Nanobody replacements at the EpsH interface

The target was EpsH, a protein from Eubacteriales, and the sequence used may represent one domain of it. The site was largely helical, with nonpolar side chains lying among polar and basic ones.

Target sequence: MIFVTLGSQKFQFNRLLKEIDRLVEEGIITDEVFAQIGYSDYKPKNYNYKEFLDREEFTSIMNKCNKVITHGGTGAIINAIKKRKKVIAIPRLIDFREHVDNHQIQIVNQFKSMGFIYAVYNTNELEHAIDRIEKFETKEYISNTEEIIESICEFIK

Starting nanobody: QVQLVESGGGSVQAGGSLRLSCAASGYSIIFGVMAWFRQAPGKGDERVAVIVPILDTTNYADSVKGRFTISQDNAKNTVYLQMNSLKPEDTALYYCASVHVTPSGKIEYNWGQGTQVTVSS

Co-folded model of the target and the binder:
Amino acid sequence: MIFVTLGSQKFQFNRLLKEIDRLVEEGIITDEVFAQIGYSDYKPKNYNYKEFLDREEFTSIMNKCNKVITHGGTGAIINAIKKRKKVIAIPRLIDFREHVDNHQIQIVNQFKSMGFIYAVYNTNELEHAIDRIEKFETKEYISNTEEIIESICEFIK
Amino acid sequence: QVQLVESGGGSVQAGGSLRLSCAASGYSIIFGVMAWFRQAPGKGDERVAVIVPILDTTNYADSVKGRFTISQDNAKNTVYLQMNSLKPEDTALYYCASVHVTPSGKIEYNWGQGTQVTVSS
């Protein structure tokens, strides 16, 4: 199951919802999809959605899914990572009137560089990202922690 | 500019407790890894505890397991080391270090000046 979350922003993210709808209709996405669409006025035709979820609904759907498609919000990304989900993140962009600025690009870049998410900057890349996310490993920190500790030790010296 | 500032060191009798703080500025701790190290006189650096803030996972040196607890407060951008059942051999300069990812995707390494912990018998 794929859980799509757009956050609580008072802006449209129809660009993402439409591309997901196309991929489901064309049989490229075969997983069940549920979307929290928030303030976006595009209504998906090929997958289930709700405008807003209460805490219990959100937690229930998050527990059922294994993949999350979300925006570039820090809170949304952290929540999915803490739940050990495979995460695709797409930043909201001012050019599409999805936010007041492009700050989400930097957030997505940071999480991508840490190896926690698959970043998508253009929705035409989403098909490739869905195919790749099945093979994507979220960093498991026991092994990486020891490498990072050794790296810190080398710098201190 | 990134800075790590330790506080909470001091003198305590054996069996006592201290809580160290490492306040980070110039970056958010969720984009990195934080570690406490200690250096006793005449000895090399020992890794004491590590936290990965985004996952809230921790790791401890065997010498401090069950006595020390690393924790975080993301709202204060701060990492803590609770040190219980202190022993004279815990006497050291304690400092925090970090590795983190910048908004441009670069990896940066930082350390603080440290805070002294002295445990007397």
């Amino acid at each position: 199951m794929i859980f799509v979350t757009l956050g609580s922003q008072k802006f449209q993210f129809n660009r993402l919802l439409k591309e997901i709808d196309r991929l489901v209709e064309e049989g490229i996405i075969t997983d069940e999809v549920f979307a929290q669409i928030g303030y976006s006025d595009y209504k998906p035709k090929n997958y289930n959605y709700k405008e807003f979820l209460d805490r219990e609904e959100f937690t229930s759907i998050m527990n059922k899914c294994n993949k999350v498609i979300t925006h570039g919000g820090t809170g949304a990304i952290i929540n999915a990572i803490k739940k050990r989900k495979k995460v695709i993140a797409i930043p909201r962009l001012i050019d599409f009137r999805e936010h007041v600025d492009n700050h989400q690009i930097q957030i997505v870049n940071q999480f991508k560089s840490m190896g926690f998410i698959y970043a998508v900057y253009n929705t035409n890349e989403l098909e490739h990202a869905i195919d790749r996310i099945e093979k994507f490993e979220t960093k498991e920190y026991i092994s990486n922690t020891e490498e990072i500790i050794e790296s810190i030790c080398e710098f201190i010296k | 500019q990134v800075q790590l500032v330790e506080s909470g060191g001091g003198s305590v009798q054996a069996g006592g407790s201290l809580r160290l703080s490492c306040a980070a500025s110039g970056y958010s701790i969720i984009f990195g890894v934080m570690a406490w190290f200690r250096q006793a006189p005449g000895k090399g650096d020992e890794r004491v505890a590590v936290i990965v803030p985004i996952l809230d996972t921790t790791n401890y040196a065997d010498s401090v397991k069950g006595r020390f607890t690393i924790s975080q407060d993301n709202a204060k951008n701060t990492v803590y080391l609770q040190m219980n059942s202190l022993k004279p051999e815990d006497t050291a300069l304690y400092y925090c270090a970090s590795v983190h990812v910048t908004p441009s995707g670069k990896i940066e390494y930082n350390w603080g000046q440290g805070t002294q912990v002295t445990v007397s018998s």

Nothing was measured experimentally; all structures and binding effects were computational predictions. Numbering ran sequentially along each chain, following no antibody scheme. Every replacement was made in the binder, and each candidate was compared with the parent sequence, the best design so far. Only improvements were carried forward.

1. The first candidate combined Ile54Ala/Thr57Asp in CDR2 with Ser at CDR3 position 105, Gly105Ser. The starting nanobody could not be placed reliably, so its contacts were unknown. As a result of these replacements, predicted affinity was gained, and this became the parent sequence. Ala54 rested against target Phe116, Asp57 grazed target Arg84, and Ser105 hydrogen-bonded to target Ser113. Any of the three could have helped settle the pose.

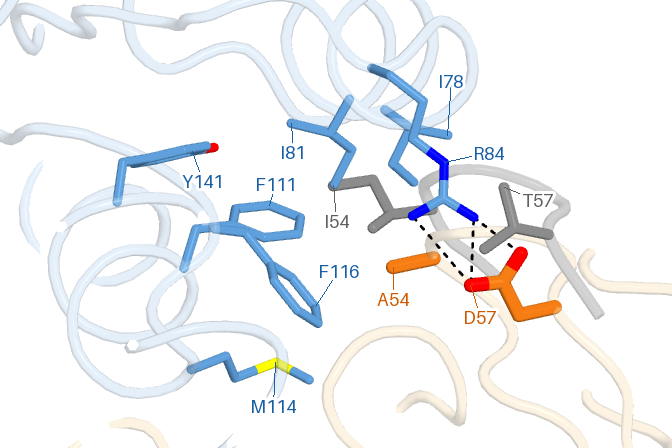
Ile54Ala/Thr57Asp near target Arg84 and Phe116, with old side chains gray, new ones orange and target residues blue. The close-ups each come from a single predicted structure, whose polar contacts are dashed; some don't hold up in repeat predictions, and the text doesn't count them.

2. Ala54Ile/Pro103Ile/Ser105Gly changed residues touching target Phe116, Gln110 and Ser113, respectively. With these in place, the binder was predicted to underperform the parent sequence. Ile54 additionally reached target Ile81 and Phe111, and Ile103 reached target Gln106, while Gly105 lost the hydrogen bond. The extra contacts may not have repaid the cost of added bulk or a looser CDR3.

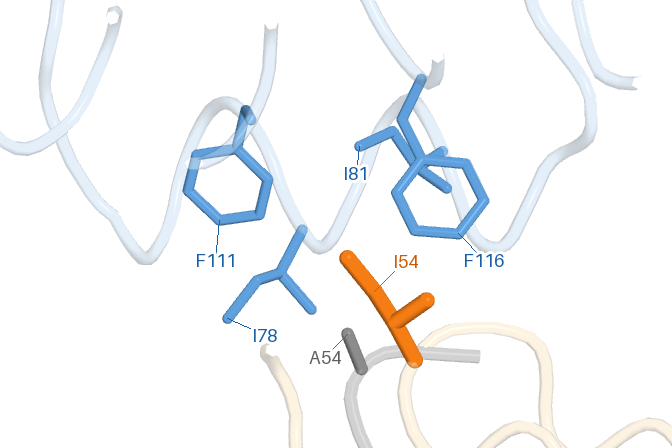
Ala54Ile beside target Ile81, Phe111 and Phe116.

3. Phe31Met/Ser98Pro replaced a CDR1 ring lying against target Gln110, Phe111 and Met114, and a CDR3 serine without a lasting contact. Predicted binding deteriorated sharply, and no reliable pose remained. Methionine may have filled the ring's space poorly, or proline may have distorted the base of CDR3.

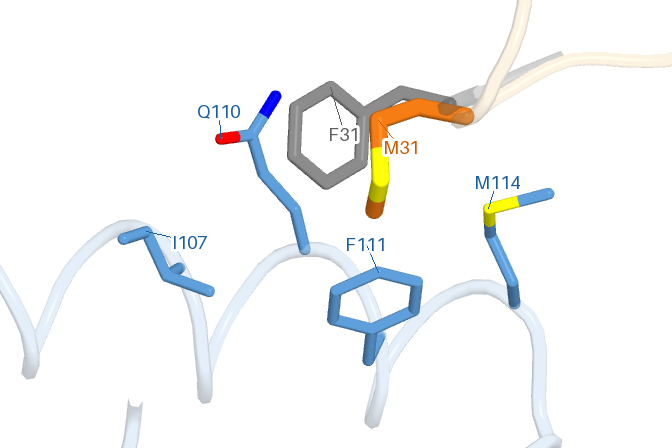
Phe31Met, overlaid on the parent pose, with target Gln110, Phe111 and Met114.

4. Ser105Gly/Ile107Lys/Tyr109Glu altered CDR3, where Ser105 bonded to target Ser113, Ile107 had no regular partner, and Tyr109 leaned on target Phe155. Relative to the parent sequence, the set was predicted to favor complex formation, and it was kept. Lys107 now lay against Phe155, Gly105 and Glu109 made only light contact, and binder Pro103 gained target Gln106. Lysine's long aliphatic stem plausibly took over the tyrosine's packing role.

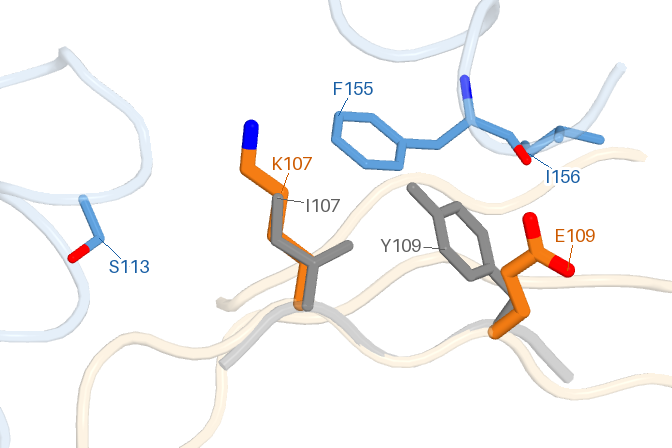
Ile107Lys/Tyr109Glu with target Ser113, Phe155 and Ile156.

5. Val52Asn/Asp57Gln/Val99Tyr came next. Val52 touched target Phe116, Val99 touched target Phe155 and Ile156, and Asp57 by now formed a salt bridge with target Arg84 and a hydrogen bond with target Thr145. The computed binding outlook was strongly negative, and the binder could not be placed with confidence. An amide against a nonpolar surface, a lost charge and an oversized ring were all possible causes.

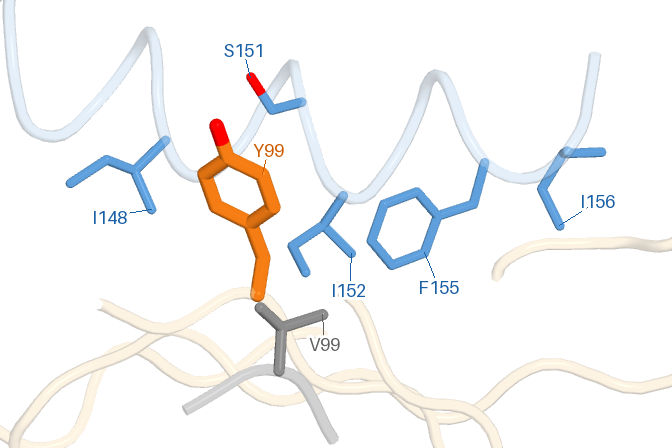
Val99Tyr beside target Ile152, Phe155 and Ile156.

6. Ile30Asp/Pro53Tyr/Thr58Asn replaced an isoleucine resting on target Ile78, a proline brushing target Lys82, and a threonine with no persistent contact. The binder bearing them was predicted to engage far less tightly than the parent sequence and had no dependable pose. Burying a carboxylate against Ile78 seemed the likeliest problem, although losing the proline could also have reshaped CDR2.

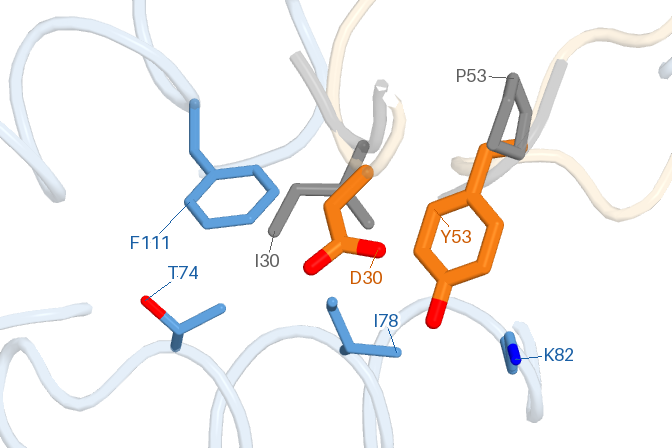
Ile30Asp/Pro53Tyr, overlaid on the parent pose, with target Ile78 and Lys82.

7. Pro53Leu/Leu55Val/Asp56Tyr altered CDR2, where Leu55 sat against target Ile81 and Phe116 and the other two skimmed target Lys82. As a result, much predicted affinity was lost. Leu53 had no consistent partner, but Val55 kept both neighbors and Tyr56 met Lys82. Binder Val33, Phe37 and Glu109 even gained packing against target Ile148, Ile152 and Phe155. The contacts did not explain the loss.

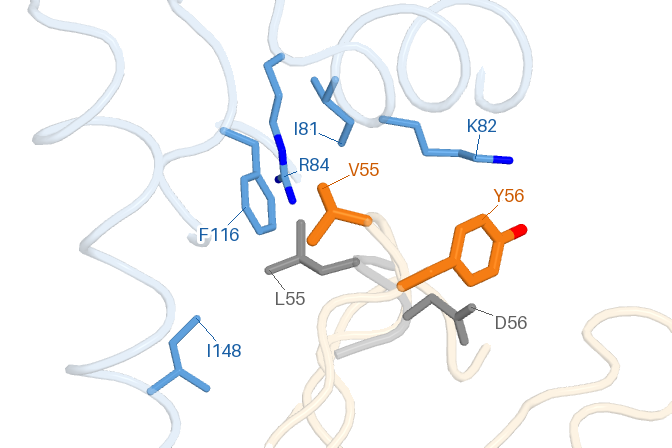
Leu55Val/Asp56Tyr with target Ile81, Lys82 and Phe116.

8. Phe31Asn/Thr102Gly/Pro103Ala changed residues around target Gln110. Thr102 touched it lightly, while Phe31 also reached target Phe111 and Pro103 target Gln106. With these in place, the modelled binder appeared to fall far short of the parent sequence, and its placement became uncertain. Removing the ring and loosening CDR3 could both have contributed.

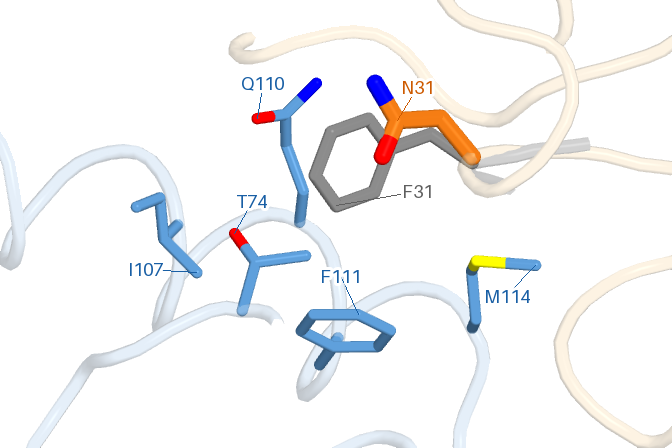
Phe31Asn, overlaid on the parent pose, with target Gln110 and Phe111.

9. Ile30Leu/Phe31Leu/Asp57Ser replaced the CDR1 pair covering target Ile78, Gln110 and Phe111, along with the partner of target Arg84 and Thr145. Predicted binding deteriorated greatly, leaving no trustworthy pose. Both leucines preserved nonpolar character, so altered shape, the missing carboxylate or both were probably responsible.

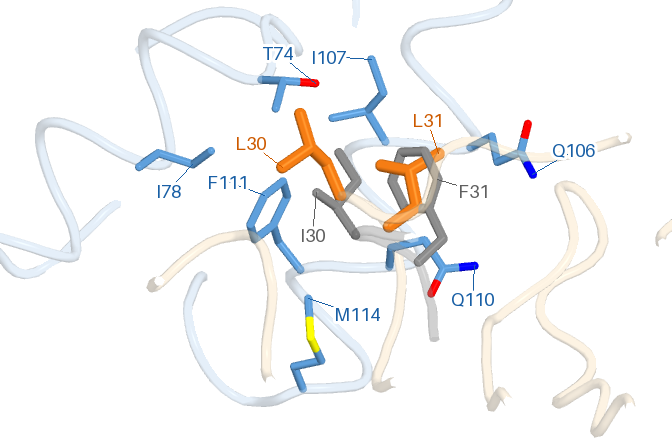
Ile30Leu/Phe31Leu near target Ile78, Gln110 and Phe111.

10. Gly32Ala/Asp56Gly changed a CDR1 residue just touching target Met114 and a CDR2 residue just touching target Lys82. Relative to the parent sequence, the pair was predicted to favor complex formation and was carried forward. Ala32 still only grazed Met114, and Gly56 had no lasting contact. The contacts offered little explanation, so the benefit may have come from loop conformation.

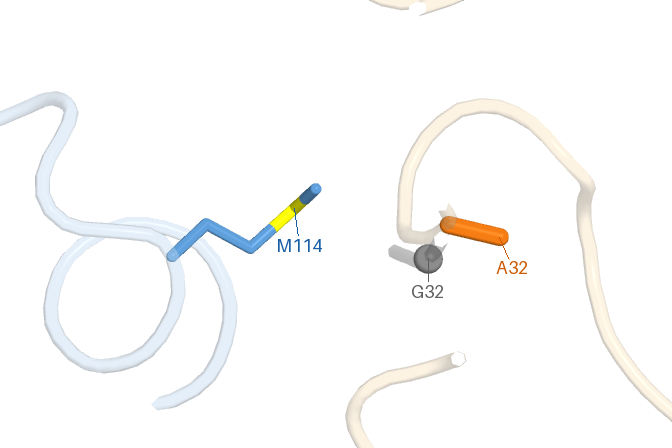
Gly32Ala beside target Met114.

11. Ala32Met/Val99Ala/Pro103Leu followed. Ala32 bordered target Met114, Val99 nestled among target Ile152, Phe155 and Ile156, and Pro103 met target Gln106 and Gln110. The predicted binding outlook was strongly negative. Ala99 retained only Ile152, Met32 gained nothing, and Leu103 traded Gln106 for target Asn109. Despite new contacts elsewhere, binder Asp57 and Val101 lost their hydrogen bonds to target Thr145 and Gln110, suggesting a shifted, poorer fit.

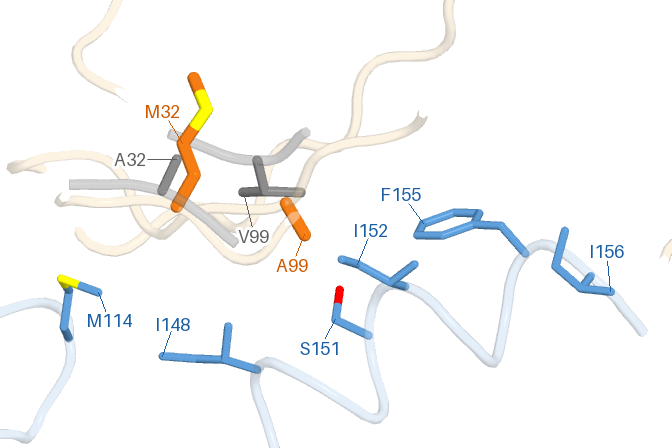
Ala32Met/Val99Ala with target Met114, Ile152, Phe155 and Ile156.

12. Leu55Gln/Asn59Asp replaced the CDR2 leucine against target Ile81 and Phe116 and the asparagine against target Ile149. This binder was expected to engage far less tightly than the parent sequence, and no convincing pose emerged. Both replacements raised polarity opposite nonpolar side chains, probably making burial more costly.

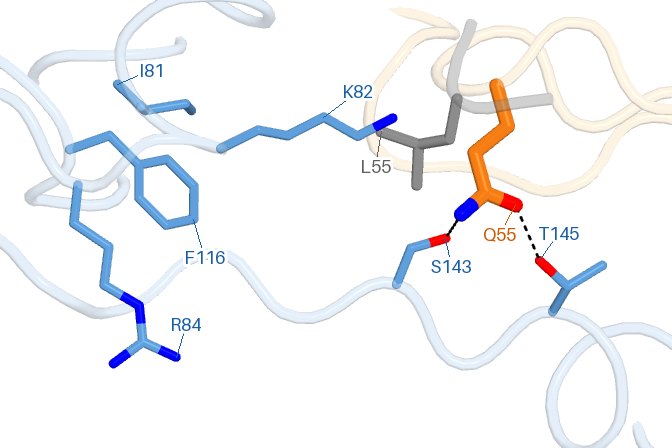
Leu55Gln near target Ile81, Arg84 and Phe116.

13. Asp57Asn/Val99Ile neutralized the partner of target Arg84 and Thr145 and enlarged the valine among target Ile152, Phe155 and Ile156. As a result, predicted affinity fell. Asn57 only brushed its partners, without the salt bridge or hydrogen bond, and Ile99 lost Ile156. The missing charge seemed the simplest explanation, though the two effects could not be separated.

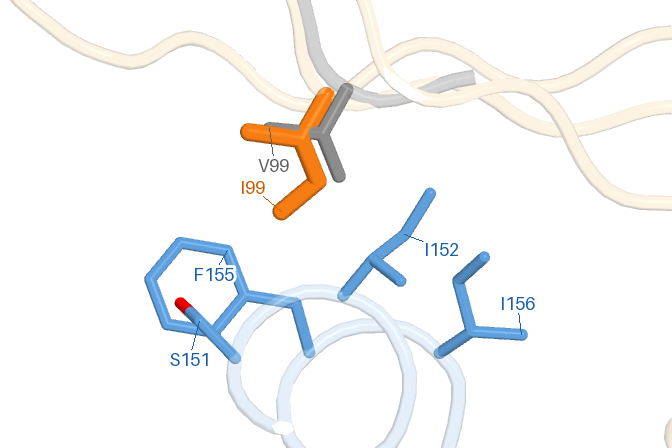
Val99Ile beside target Ile152, Phe155 and Ile156.

14. Ile30Leu/Leu55Met exchanged the nonpolar side chains facing target Ile78 and target Ile81 and Phe116, respectively. With both in place, the binder was predicted to underperform the parent sequence. Those contacts persisted and Met55 also reached target Arg84, but binder Asp57 lost its hydrogen bond to target Thr145. The longer methionine may have disturbed that polar cluster.

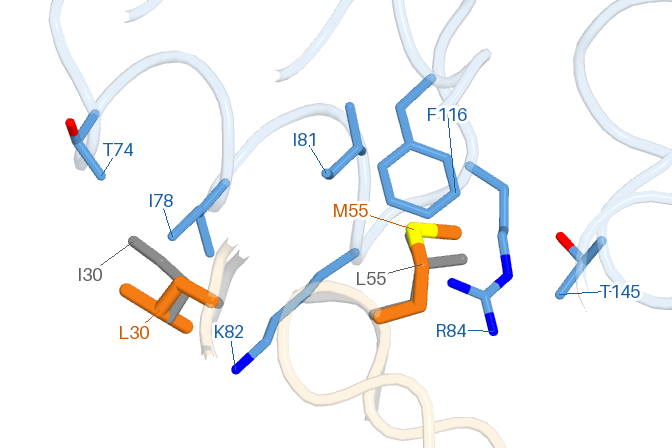
Ile30Leu/Leu55Met with target Ile78, Ile81, Arg84 and Phe116.

15. Phe31His/Pro53Glu/Asp57Val changed the ring against target Gln110, Phe111 and Met114, the proline near target Lys82, and the aspartate bridging to target Arg84. Computed binding deteriorated steeply, and the pose was unresolved. Any attraction between Glu53 and Lys82 apparently could not offset a more polar ring and the loss of the aspartate.

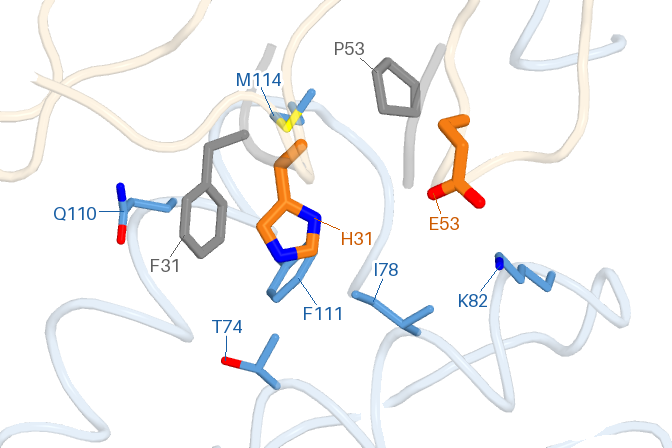
Phe31His/Pro53Glu, overlaid on the parent pose, with target Lys82, Phe111 and Met114.

16. Ile30Gly/Gly105Arg removed the side chain on target Ile78 and replaced a glycine whose backbone now hydrogen-bonded to target Ser113. Relative to the parent sequence, the pair was predicted to strongly disfavor complex formation, with no reliable placement. Glycine may have left a gap over Ile78, or arginine may have crowded the CDR3 contact.

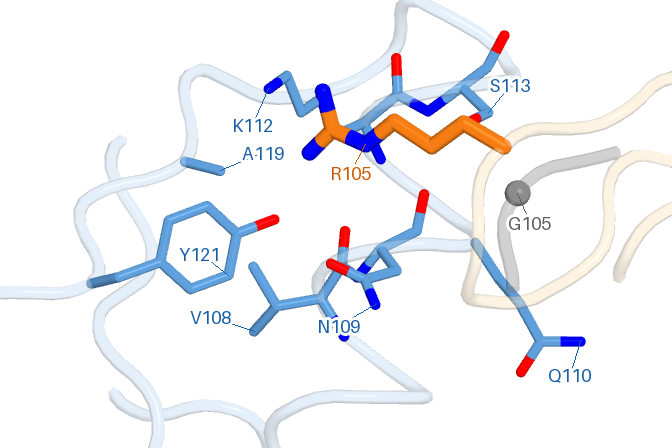
Gly105Arg, overlaid on the parent pose, with target Asn109, Lys112 and Ser113.

The best design was candidate 10, carrying Gly32Ala/Ile54Ala/Asp56Gly/Thr57Asp/Ile107Lys/Tyr109Glu, with position 105 back at glycine. Its predicted binding was far better than that of the starting nanobody, although confidence in the modelled interface was only moderate.

Final sequence: QVQLVESGGGSVQAGGSLRLSCAASGYSIIFAVMAWFRQAPGKGDERVAVIVPALGDTNYADSVKGRFTISQDNAKNTVYLQMNSLKPEDTALYYCASVHVTPSGKKEENWGQGTQVTVSS

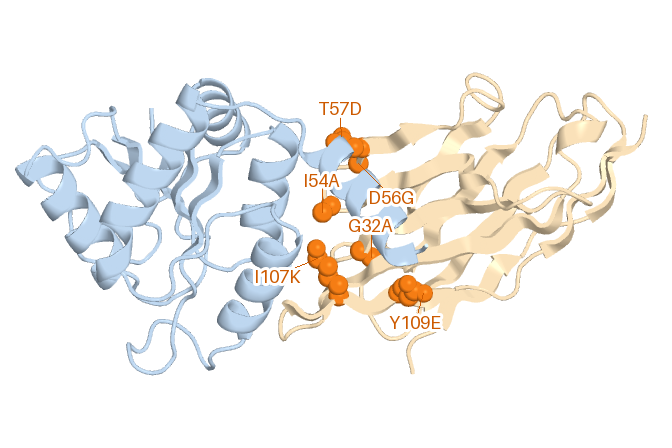
The final complex, with the target pale blue, the binder pale orange and side chains differing from the start as orange spheres.

The predictions favored a binder that covered this target's nonpolar surface with closely fitting side chains. In CDR1, that meant Ile30 on target Ile78 and an aromatic Phe31 against target Gln110, Phe111 and Met114. In CDR2, Val52, a small Ala54 and Leu55 surrounded target Phe116. Binder Val33, Phe37, Val50, Asn59, Val99, Glu109 and Trp111 lined the target helix from Ile149 to Ile156. The favored polar anchors were a carboxylate at binder position 57, facing target Arg84 and Thr145, and backbone hydrogen bonds from binder Val101 and Gly105 to target Gln110 and Ser113, with Pro103 packed between them in CDR3.

The predictions disfavored candidates that put polar residues at binder positions 30, 31, 52 or 55, neutralized Asp57, resized Val99, or replaced Pro53 or Pro103. Since replacements always came in groups, these preferences remained inferences, and additional contacts alone were no guide to better predicted binding.